The target is an Hpt domain-containing protein from Ferrimonas.

Target sequence: MAVILNETCIDNLAADAGEDLLGELITVFIDEMEHRQEQVREANVMGQYQELAHSIKGSALTFGADALAEIAKEIEHRSKDQDQEVTAKLPELELCLKQTREQYQNYLNKLP

Starting nanobody (VHH) binder, numbered sequentially like the target: EVQLVESGGGLVQAGGSLRLSCVASGIDIDDSLLAWYRQPPGNERDWVATIFALSTLYADSVKGRFTVSRDNAKNTLYLQMNSLEPEDTATYYCWDFRNKIWGQGTLVTVSS

Backbone model:
């Protein structure tokens, strides 16, 4: 089962970025996911779903948000195939975006 | 294969400007966490600027003088450097946090 916050991925990012930059990067990721959630709410055509899912997947993979990356990958795939049932997955994406932002905010609050 | 190629370095007098380019292949820079680093002669690499989605971050030493940006159509990351000072002399590198790939670097020399 995919995790919401992959600690190994975050540890690798921290090693590359250093403690000072890591907090700023996580803040940027949280803000981006808030923006993406608003875009998902406004989206109403397959091209928009595909484009948003692609971007969310890329960001999620970079920051170790594996659960978010997994559902974004599914939505990107279904949208690319013009699968109208993709709209039934959008509430799951929005929930995962919210859960991801909460977990990353909790992580950020624990940084020195 | 992911590849980053920097260009645009050169010799410039203090107070001058340069724009560096980093052309990416094998990744989509729109979805990438990319950064500029610099290595002054005889020193370690220092972080300069990061771009992710719509957000930019800068080291205190370059805030207000340097601007990071990207052109998604050209898959190119830019660093606009203004009000250059001799302490900006360094080899400038672009960096991809996810793939852990450096470019070859481009030398910037700022003379008094």
């Amino acid at each position: 089962m995919a995790v919401i916050l992959n600690e190994t991925c975050i540890d690798n990012l921290a090693a590359d970025a250093g403690e000072d930059l890591l907090g700023e990067l996580i803040t940027v990721f949280i803000d981006e996911m808030e923006h993406r959630q608003e875009q998902v709410r406004e989206a109403n055509v397959m091209g928009q779903y595909q484009e948003l899912a692609h971007s969310i997947k890329g960001s999620a993979l970079t920051f170790g948000a594996d659960a978010l990356a997994e559902i974004a990958k599914e939505i990107e795939h279904r949208s690319k195939d013009q699968d109208q049932e993709v709209t039934a997955k959008l509430p799951e994406l929005e929930l995962c975006l919210k859960q991801t932002r909460e977990q990353y905010q909790n992580y950020l609050n624990k940084l020195p | 294969e992911v590849q980053l190629v920097e260009s645009g370095g050169g010799l410039v007098q203090a107070g001058g400007s340069l724009r560096l380019s980093c052309v990416a292949s094998g990744i989509d820079i729109d979805d990438s966490l990319l950064a500029w680093y610099r290595q002054p002669p005889g020193n370690e690499r220092d972080w300069v600027a990061t771009i992710f989605a719509l957000s930019t971050l800068y080291a205190d030493s370059v805030k207000g003088r340097f601007t990071v940006s990207r052109d998604n159509a050209k898959n190119t990351l830019y660093l606009q450097m203004n009000s250059l000072e001799p302490e900006d002399t360094a080899t400038y590198y672009c960096w991809d946090f996810r793939n852990k790939i450096w470019g070859q670097g481009t030398l910037v020399t700022v003379s008094s």

All structures and effects described here are computed predictions, not experimental measurements.

## Candidate 1

Q: Is F97S predicted to make the starting nanobody a weaker binder?

A: Yes, weaker. The binder's F97, in CDR3, rests against L13, D16 and A17 on a target helix, whereas serine only grazes the target's L13 and T62. The binder's Y37 gains a hydrogen bond to the backbone of target A17, and its W95 also reaches that alanine, but these apparently cannot replace the ring's broad nonpolar surface. The starting design remains the running best.

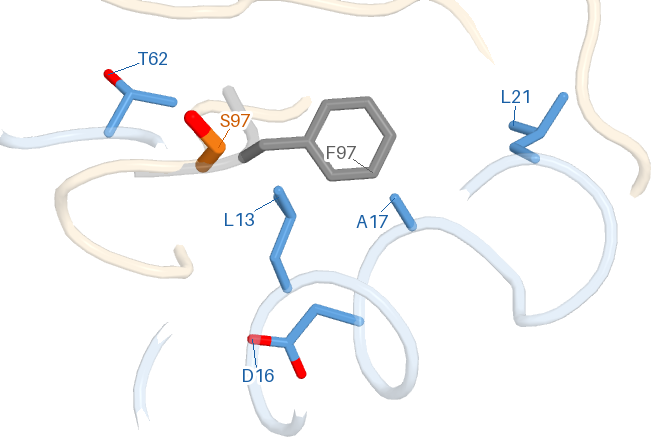
F97S near target L13, D16, A17, L21 and T62, with the old side chain gray, the new one orange and target residues blue. Here and below, any dashes link polar atoms that lie close in one sampled model; some don't hold up in repeat predictions, and the text doesn't count them.

## Candidate 2

Q: What impact does F52L have on predicted binding strength?

A: It increases. In CDR2, F52 lies against the target's V28, F29, E32, S59 and F63, and leucine keeps V28, E32 and F63. Nearby, the binder's A53 slips off target E32, while its T50 meets target L25 and its L54 meets target H35. A smaller side chain may let the loop settle more comfortably against the helices. F52L is carried forward into the running best.

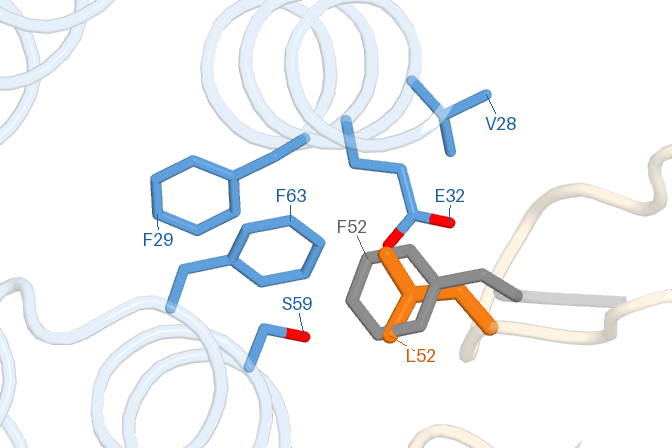
F52L with target V28, F29, E32, S59 and F63.

## Candidate 3

Q: How does predicted affinity change with R98Q?

A: It falls. The binder's R98, in CDR3, leans on the target's L61. Glutamine gives up that contact and hydrogen-bonds to target T62 instead. The exchange is unfavorable here, though the contacts alone do not establish why. R98 stays.

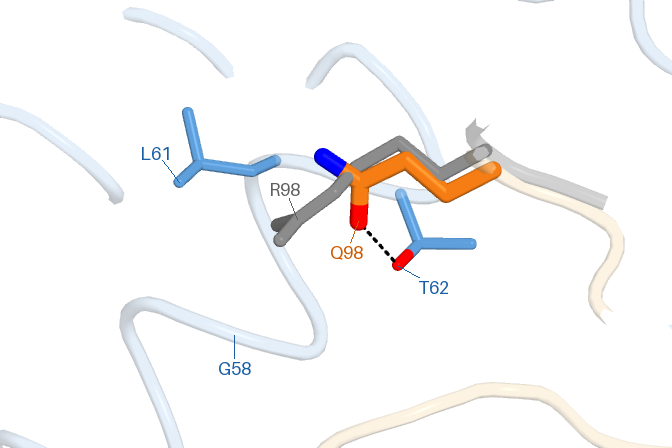
R98Q with target G58, L61 and T62.

## Candidate 4

Q: Would A53I be expected to weaken binding?

A: Yes, it is predicted to. The binder's A53, in CDR2, only brushes the target's E32, R36 and S55. With isoleucine, the position presses against target S55 and forms a backbone hydrogen bond to E32. The binder's D31 gains packing on target H54, but its K100 loses packing on target D16. A bulky hydrophobic group may be a poor match for these polar neighbors, and the mutation is dropped.

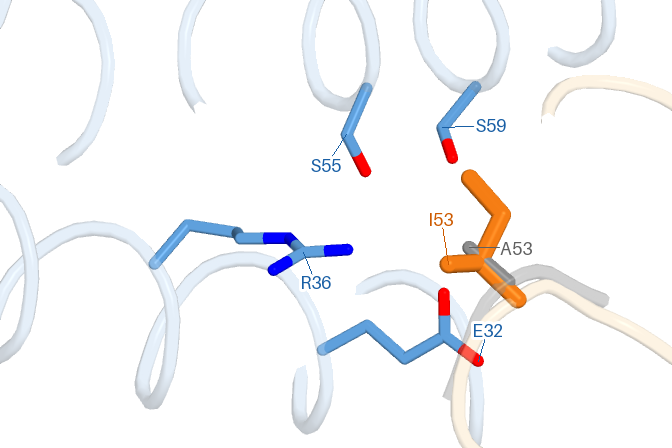
A53I with target E32, R36, S55 and S59.

## Candidate 5

Q: What does L52R do to modelled binding strength?

A: It lowers it. Arginine keeps leucine's contact with target V28, touches S59, forms a salt bridge with E32 and hydrogen-bonds to the backbone of the target's S55. However, it leaves target F63, and the binder's D31 and T50 lose their contacts with target G58 and L25, respectively. The new polar bonds seem not to repay the cost of fitting a long, charged side chain here. The running best keeps L52.

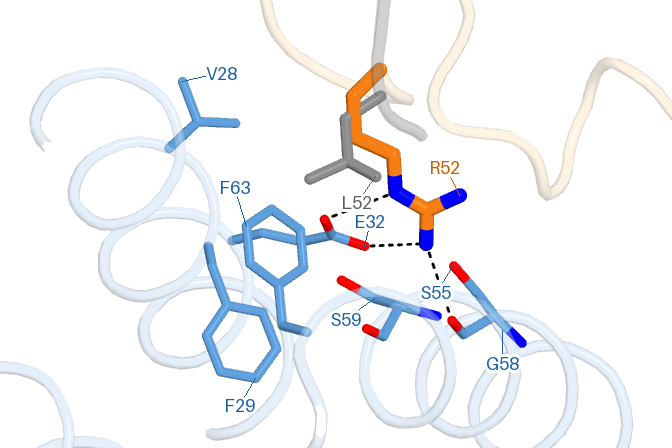
L52R with target V28, F29, E32, S55, G58, S59 and F63.

## Candidate 6

Q: Which way does predicted affinity move with W95T?

A: It drops. The large ring of the binder's W95, in CDR3, lies against the target's D16, while threonine makes no lasting contact with the target. Farther away, the binder's T50, L52 and L54 come off target L25, E32 and H35, respectively. This suggests that tryptophan helps set how the whole nanobody sits, and it is retained.

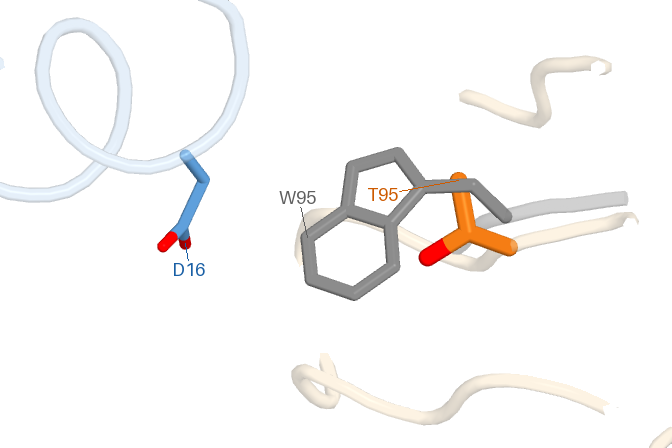
W95T with target D16.

## Candidate 7

Q: Does L33P give a weaker binder in the model?

A: Yes, it does. The binder's L33, in CDR1, nestles against the target's L25, T62 and F63, a largely nonpolar patch. Proline reaches only T62. The binder also loses packing from D31 to target G58, from L52 to target E32 and from K100 to target D16. Poorer coverage of the patch is a likely cause, and proline's rigid backbone may add to it. L33 stays.

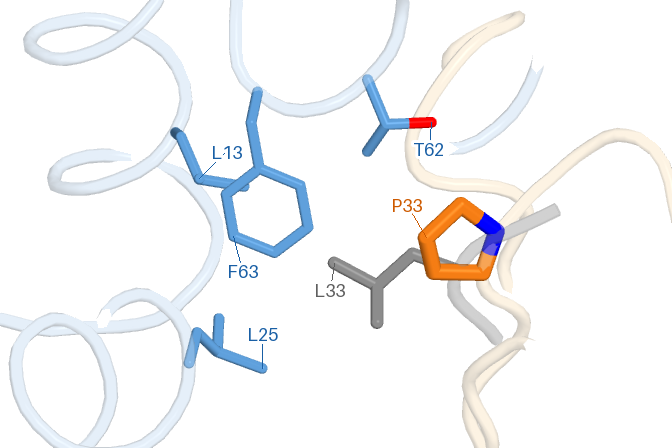
L33P with target L13, L25, T62 and F63.

## Candidate 8

Q: What is the impact of K100N on computed binding strength?

A: It decreases sharply. The binder's K100, in CDR3, lies along the target's D16 and forms a salt bridge with it. Asparagine, shorter and neutral, hardly reaches D16. Other contacts reshuffle: the binder's F97, for example, leaves D16 for target L25, which the binder's L33 no longer touches. The missing charge pair is the simplest explanation, and the running best is unchanged.

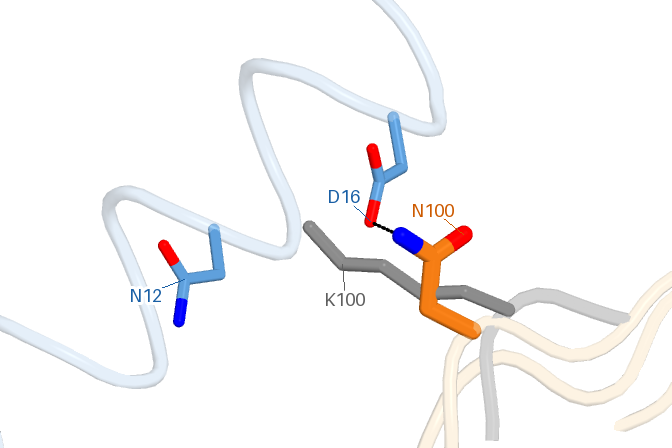
K100N with target N12 and D16.

## Candidate 9

Q: What change in predicted affinity results from K100L?

A: It falls steeply. Leucine offers a hydrocarbon surface, as lysine's stem does, but it cannot form the salt bridge and only skims the target's D16. No other contacts change. With polar and nonpolar neutral replacements both faring badly, this position appears to need a positive charge with enough reach. Lysine is kept.

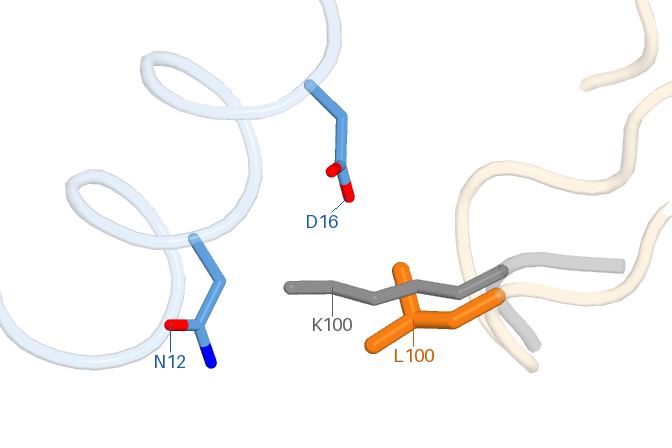
K100L with target N12 and D16.

## Candidate 10

Q: Is the nanobody predicted to bind more weakly with L57R?

A: Not more weakly, just about equally. The binder's L57, in CDR2, sits against the target's E24 and V28. Arginine keeps V28, adds T27 and forms a salt bridge with E24. Elsewhere the binder gains contacts, including W47 with target E24 and L52 with target F29, but its L33 leaves target L25, and its W95 and F97 leave target D16. Gains and losses plausibly cancel, and the running best keeps leucine.

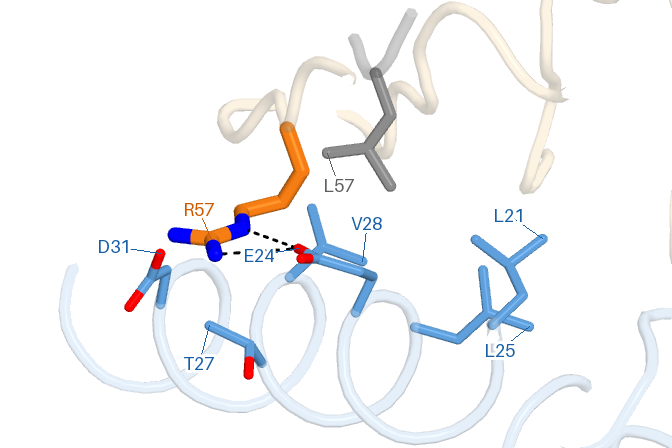
L57R with target L21, E24, L25, T27, V28 and D31.

## Candidate 11

Q: How does R98K affect predicted binding strength?

A: It decreases greatly. Lysine preserves arginine's charge, yet it loses the contact with target L61 and finds no stable partner in its place. The binder's D31 and L54 also part from target G58 and H35, respectively. Positive charge alone is evidently not enough at this position, although the contacts do not fully explain so large a drop. R98 remains.

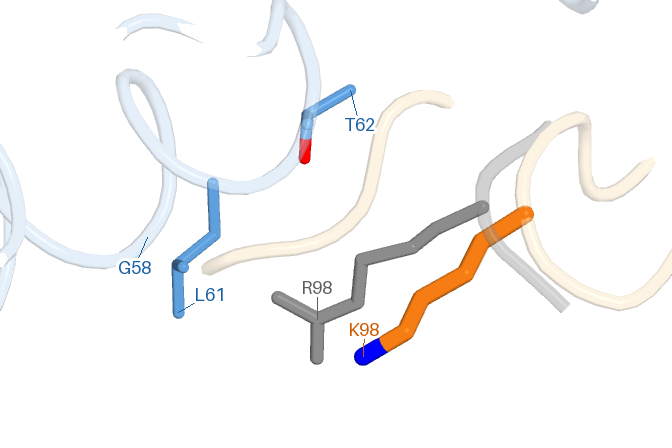
R98K with target G58, L61 and T62.

## Candidate 12

Q: What happens to predicted affinity with S55V in the binder?

A: It falls a long way. This CDR2 serine touches the target's V28 and hydrogen-bonds to the target's E32 through both its backbone and its side chain. Valine keeps the V28 contact but loses the hydrogen bonding, and the binder's neighboring L54 comes away from target H35. The hydroxyl probably helps fasten the loop to the glutamate, which valine's methyl groups cannot do. Serine stays.

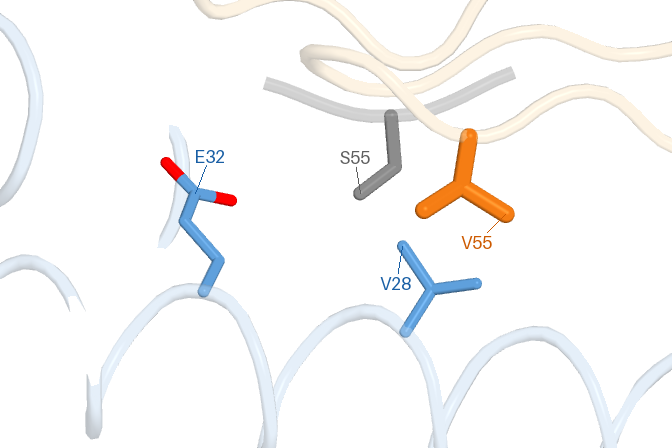
Binder S55V with target V28 and E32.

## Candidate 13

Q: Should we expect weaker binding from L57Y?

A: Yes, the prediction is much weaker. Leucine rests on the target's E24 and V28, but with tyrosine the nanobody cannot be placed reliably on the target, so there are no new contacts to interpret. Since flexible arginine is tolerated, the rigid ring may be the difficulty, but that is conjecture. The mutation is discarded.

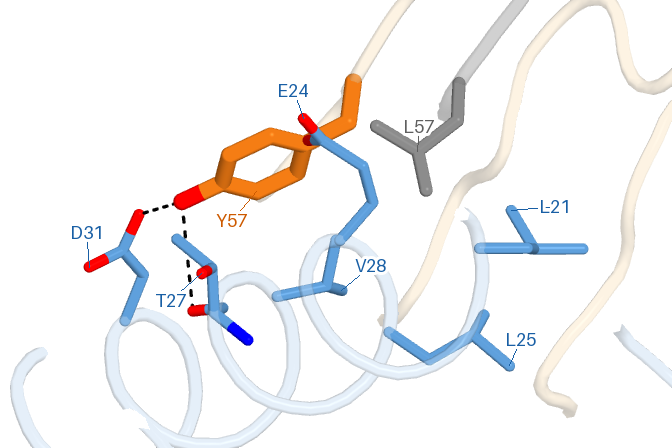
L57Y with target L21, E24, L25, T27, V28 and D31.

## Candidate 14

Q: What impact is L33R predicted to have on binding strength?

A: Binding strength decreases. Arginine keeps target T62, touches G58, and hydrogen-bonds to S59 and to the backbone of the target's S55. In doing so it abandons leucine's hydrophobic partners, target L25 and F63. The binder's T50 also loses target L25, and its L52 loses target E32. As with proline, leaving the nonpolar patch is the likely cost, so L33 is kept.

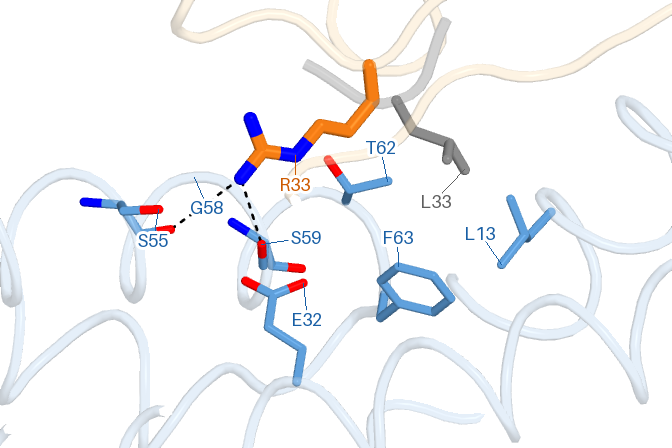
L33R with target L13, E32, S55, G58, S59, T62 and F63.

## Candidate 15

Q: How does predicted affinity respond to A53S?

A: It holds about steady. Where alanine makes only glancing contact, serine hydrogen-bonds to the target's E32 and R36, while the binder's K100 loses packing on target D16. A small polar group seems to fit here better than isoleucine does, but bonds to charged surface residues may do little more than replace bonds to water. The running best keeps alanine.

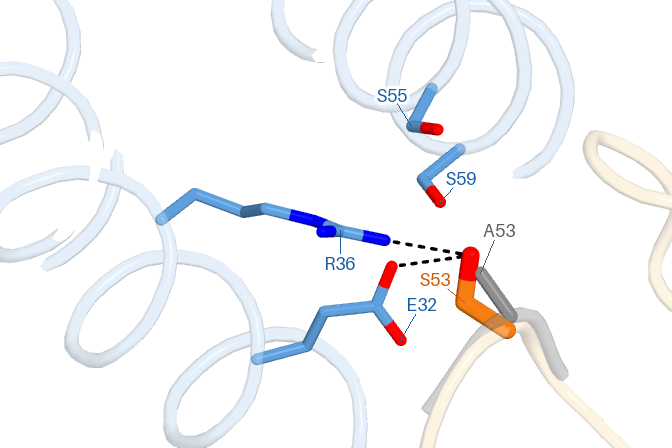
A53S with target E32, R36, S55 and S59.

## Candidate 16

Q: Does the model make L52A a weaker binder?

A: Not weaker; stronger, in fact. Alanine gives up leucine's packing on the target's V28, E32 and F63, retaining only a faint touch on V28. The binder's F97 gains target L25, while its T50 loses L25 and its S55 loses target V28. These contacts do not explain the gain. Still, leucine beats both phenylalanine and arginine, and alanine beats leucine, which suggests that bulk here hinders the overall fit. L52A is carried forward into the running best.

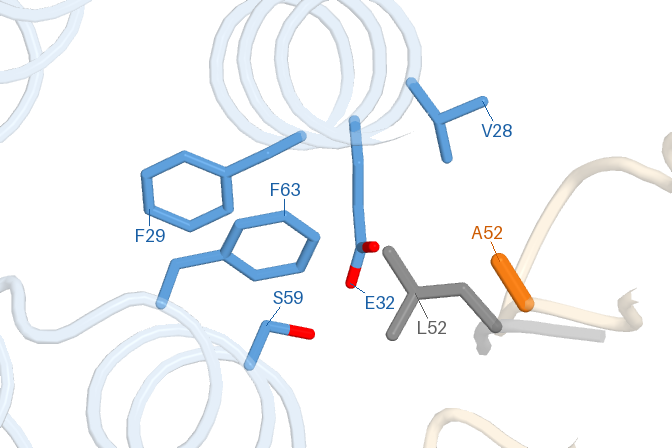
L52A with target V28, F29, E32, S59 and F63.

## Candidate 17

Q: What effect does R98S have on modelled binding strength?

A: It is essentially unaffected. In the running best, the binder's R98 now lies against both L61 and T62 of the target. Serine trades that packing for a hydrogen bond to T62. Glutamine forms a similar bond yet fares worse, so the bond alone cannot explain the result. Serine's small size may matter, as may the change at binder position 52 since that test. R98 stays.

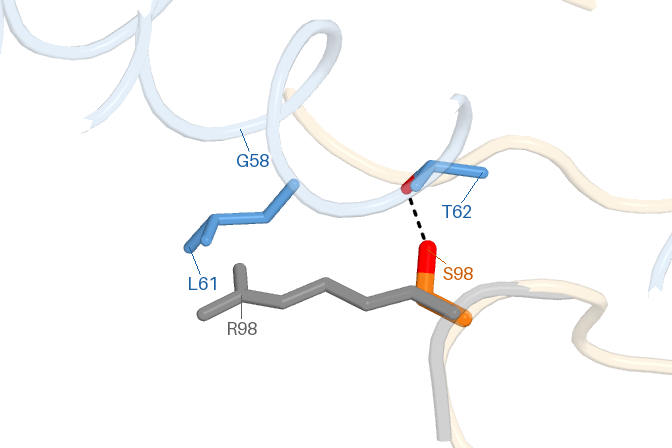
R98S with target G58, L61 and T62.

## Candidate 18

Q: What change in predicted affinity follows K100R?

A: It rises. Arginine preserves lysine's salt bridge with the target's D16, and it also lies against and hydrogen-bonds to N12, about a helical turn away. Its broad guanidinium group probably lets it engage both residues, adding to the charge pairing that asparagine and leucine lose. K100R is carried forward.

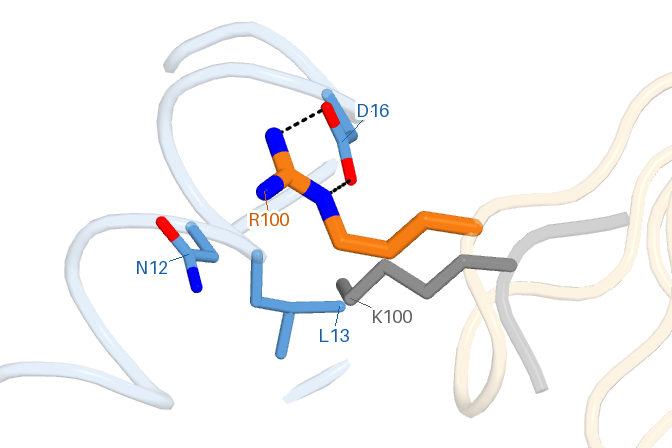
K100R with target N12, L13 and D16.

## What the target favors

The best design overall is F52A+K100R relative to the starting nanobody. Its predicted binding is much stronger than at the start, and its interface is modelled with confidence.

Final sequence: EVQLVESGGGLVQAGGSLRLSCVASGIDIDDSLLAWYRQPPGNERDWVATIAALSTLYADSVKGRFTVSRDNAKNTLYLQMNSLEPEDTATYYCWDFRNRIWGQGTLVTVSS

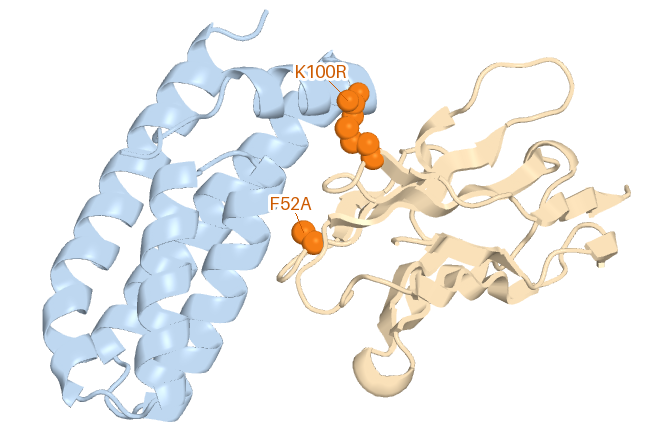
The final complex, with the target pale blue, the binder pale orange and the side chains that differ from the start as orange spheres.

In CDR3, the predictions favor a long, positive side chain at binder position 100, preferably arginine, to engage target D16 and N12. They favor large aromatic residues nearby, with W95 against target D16 and F97 across target L13, D16, A17 and L25. Position 98, beside target L61 and T62, accepts arginine or serine, while glutamine and especially lysine fare poorly.

In CDR1, they favor hydrophobic leucine at position 33, covering target L25, T62 and F63. In CDR2, they favor alanine at 52, alanine or serine at 53, serine at 55 with its ability to hydrogen-bond to target E32, and leucine or arginine at 57 against target E24 and V28. The binder's D31 on target H54 and G58, W47 on target L21, and L54 on target E32, H35 and R36 complete the modelled interface, but their preferences are untested.

The predictions argue against neutralizing binder position 100, shrinking 95 or 97, crowding 52 or 53, and placing valine at 55 or tyrosine at 57. They also disfavor proline or arginine at 33, where even new hydrogen bonds do not appear to make up for leaving the target's nonpolar patch.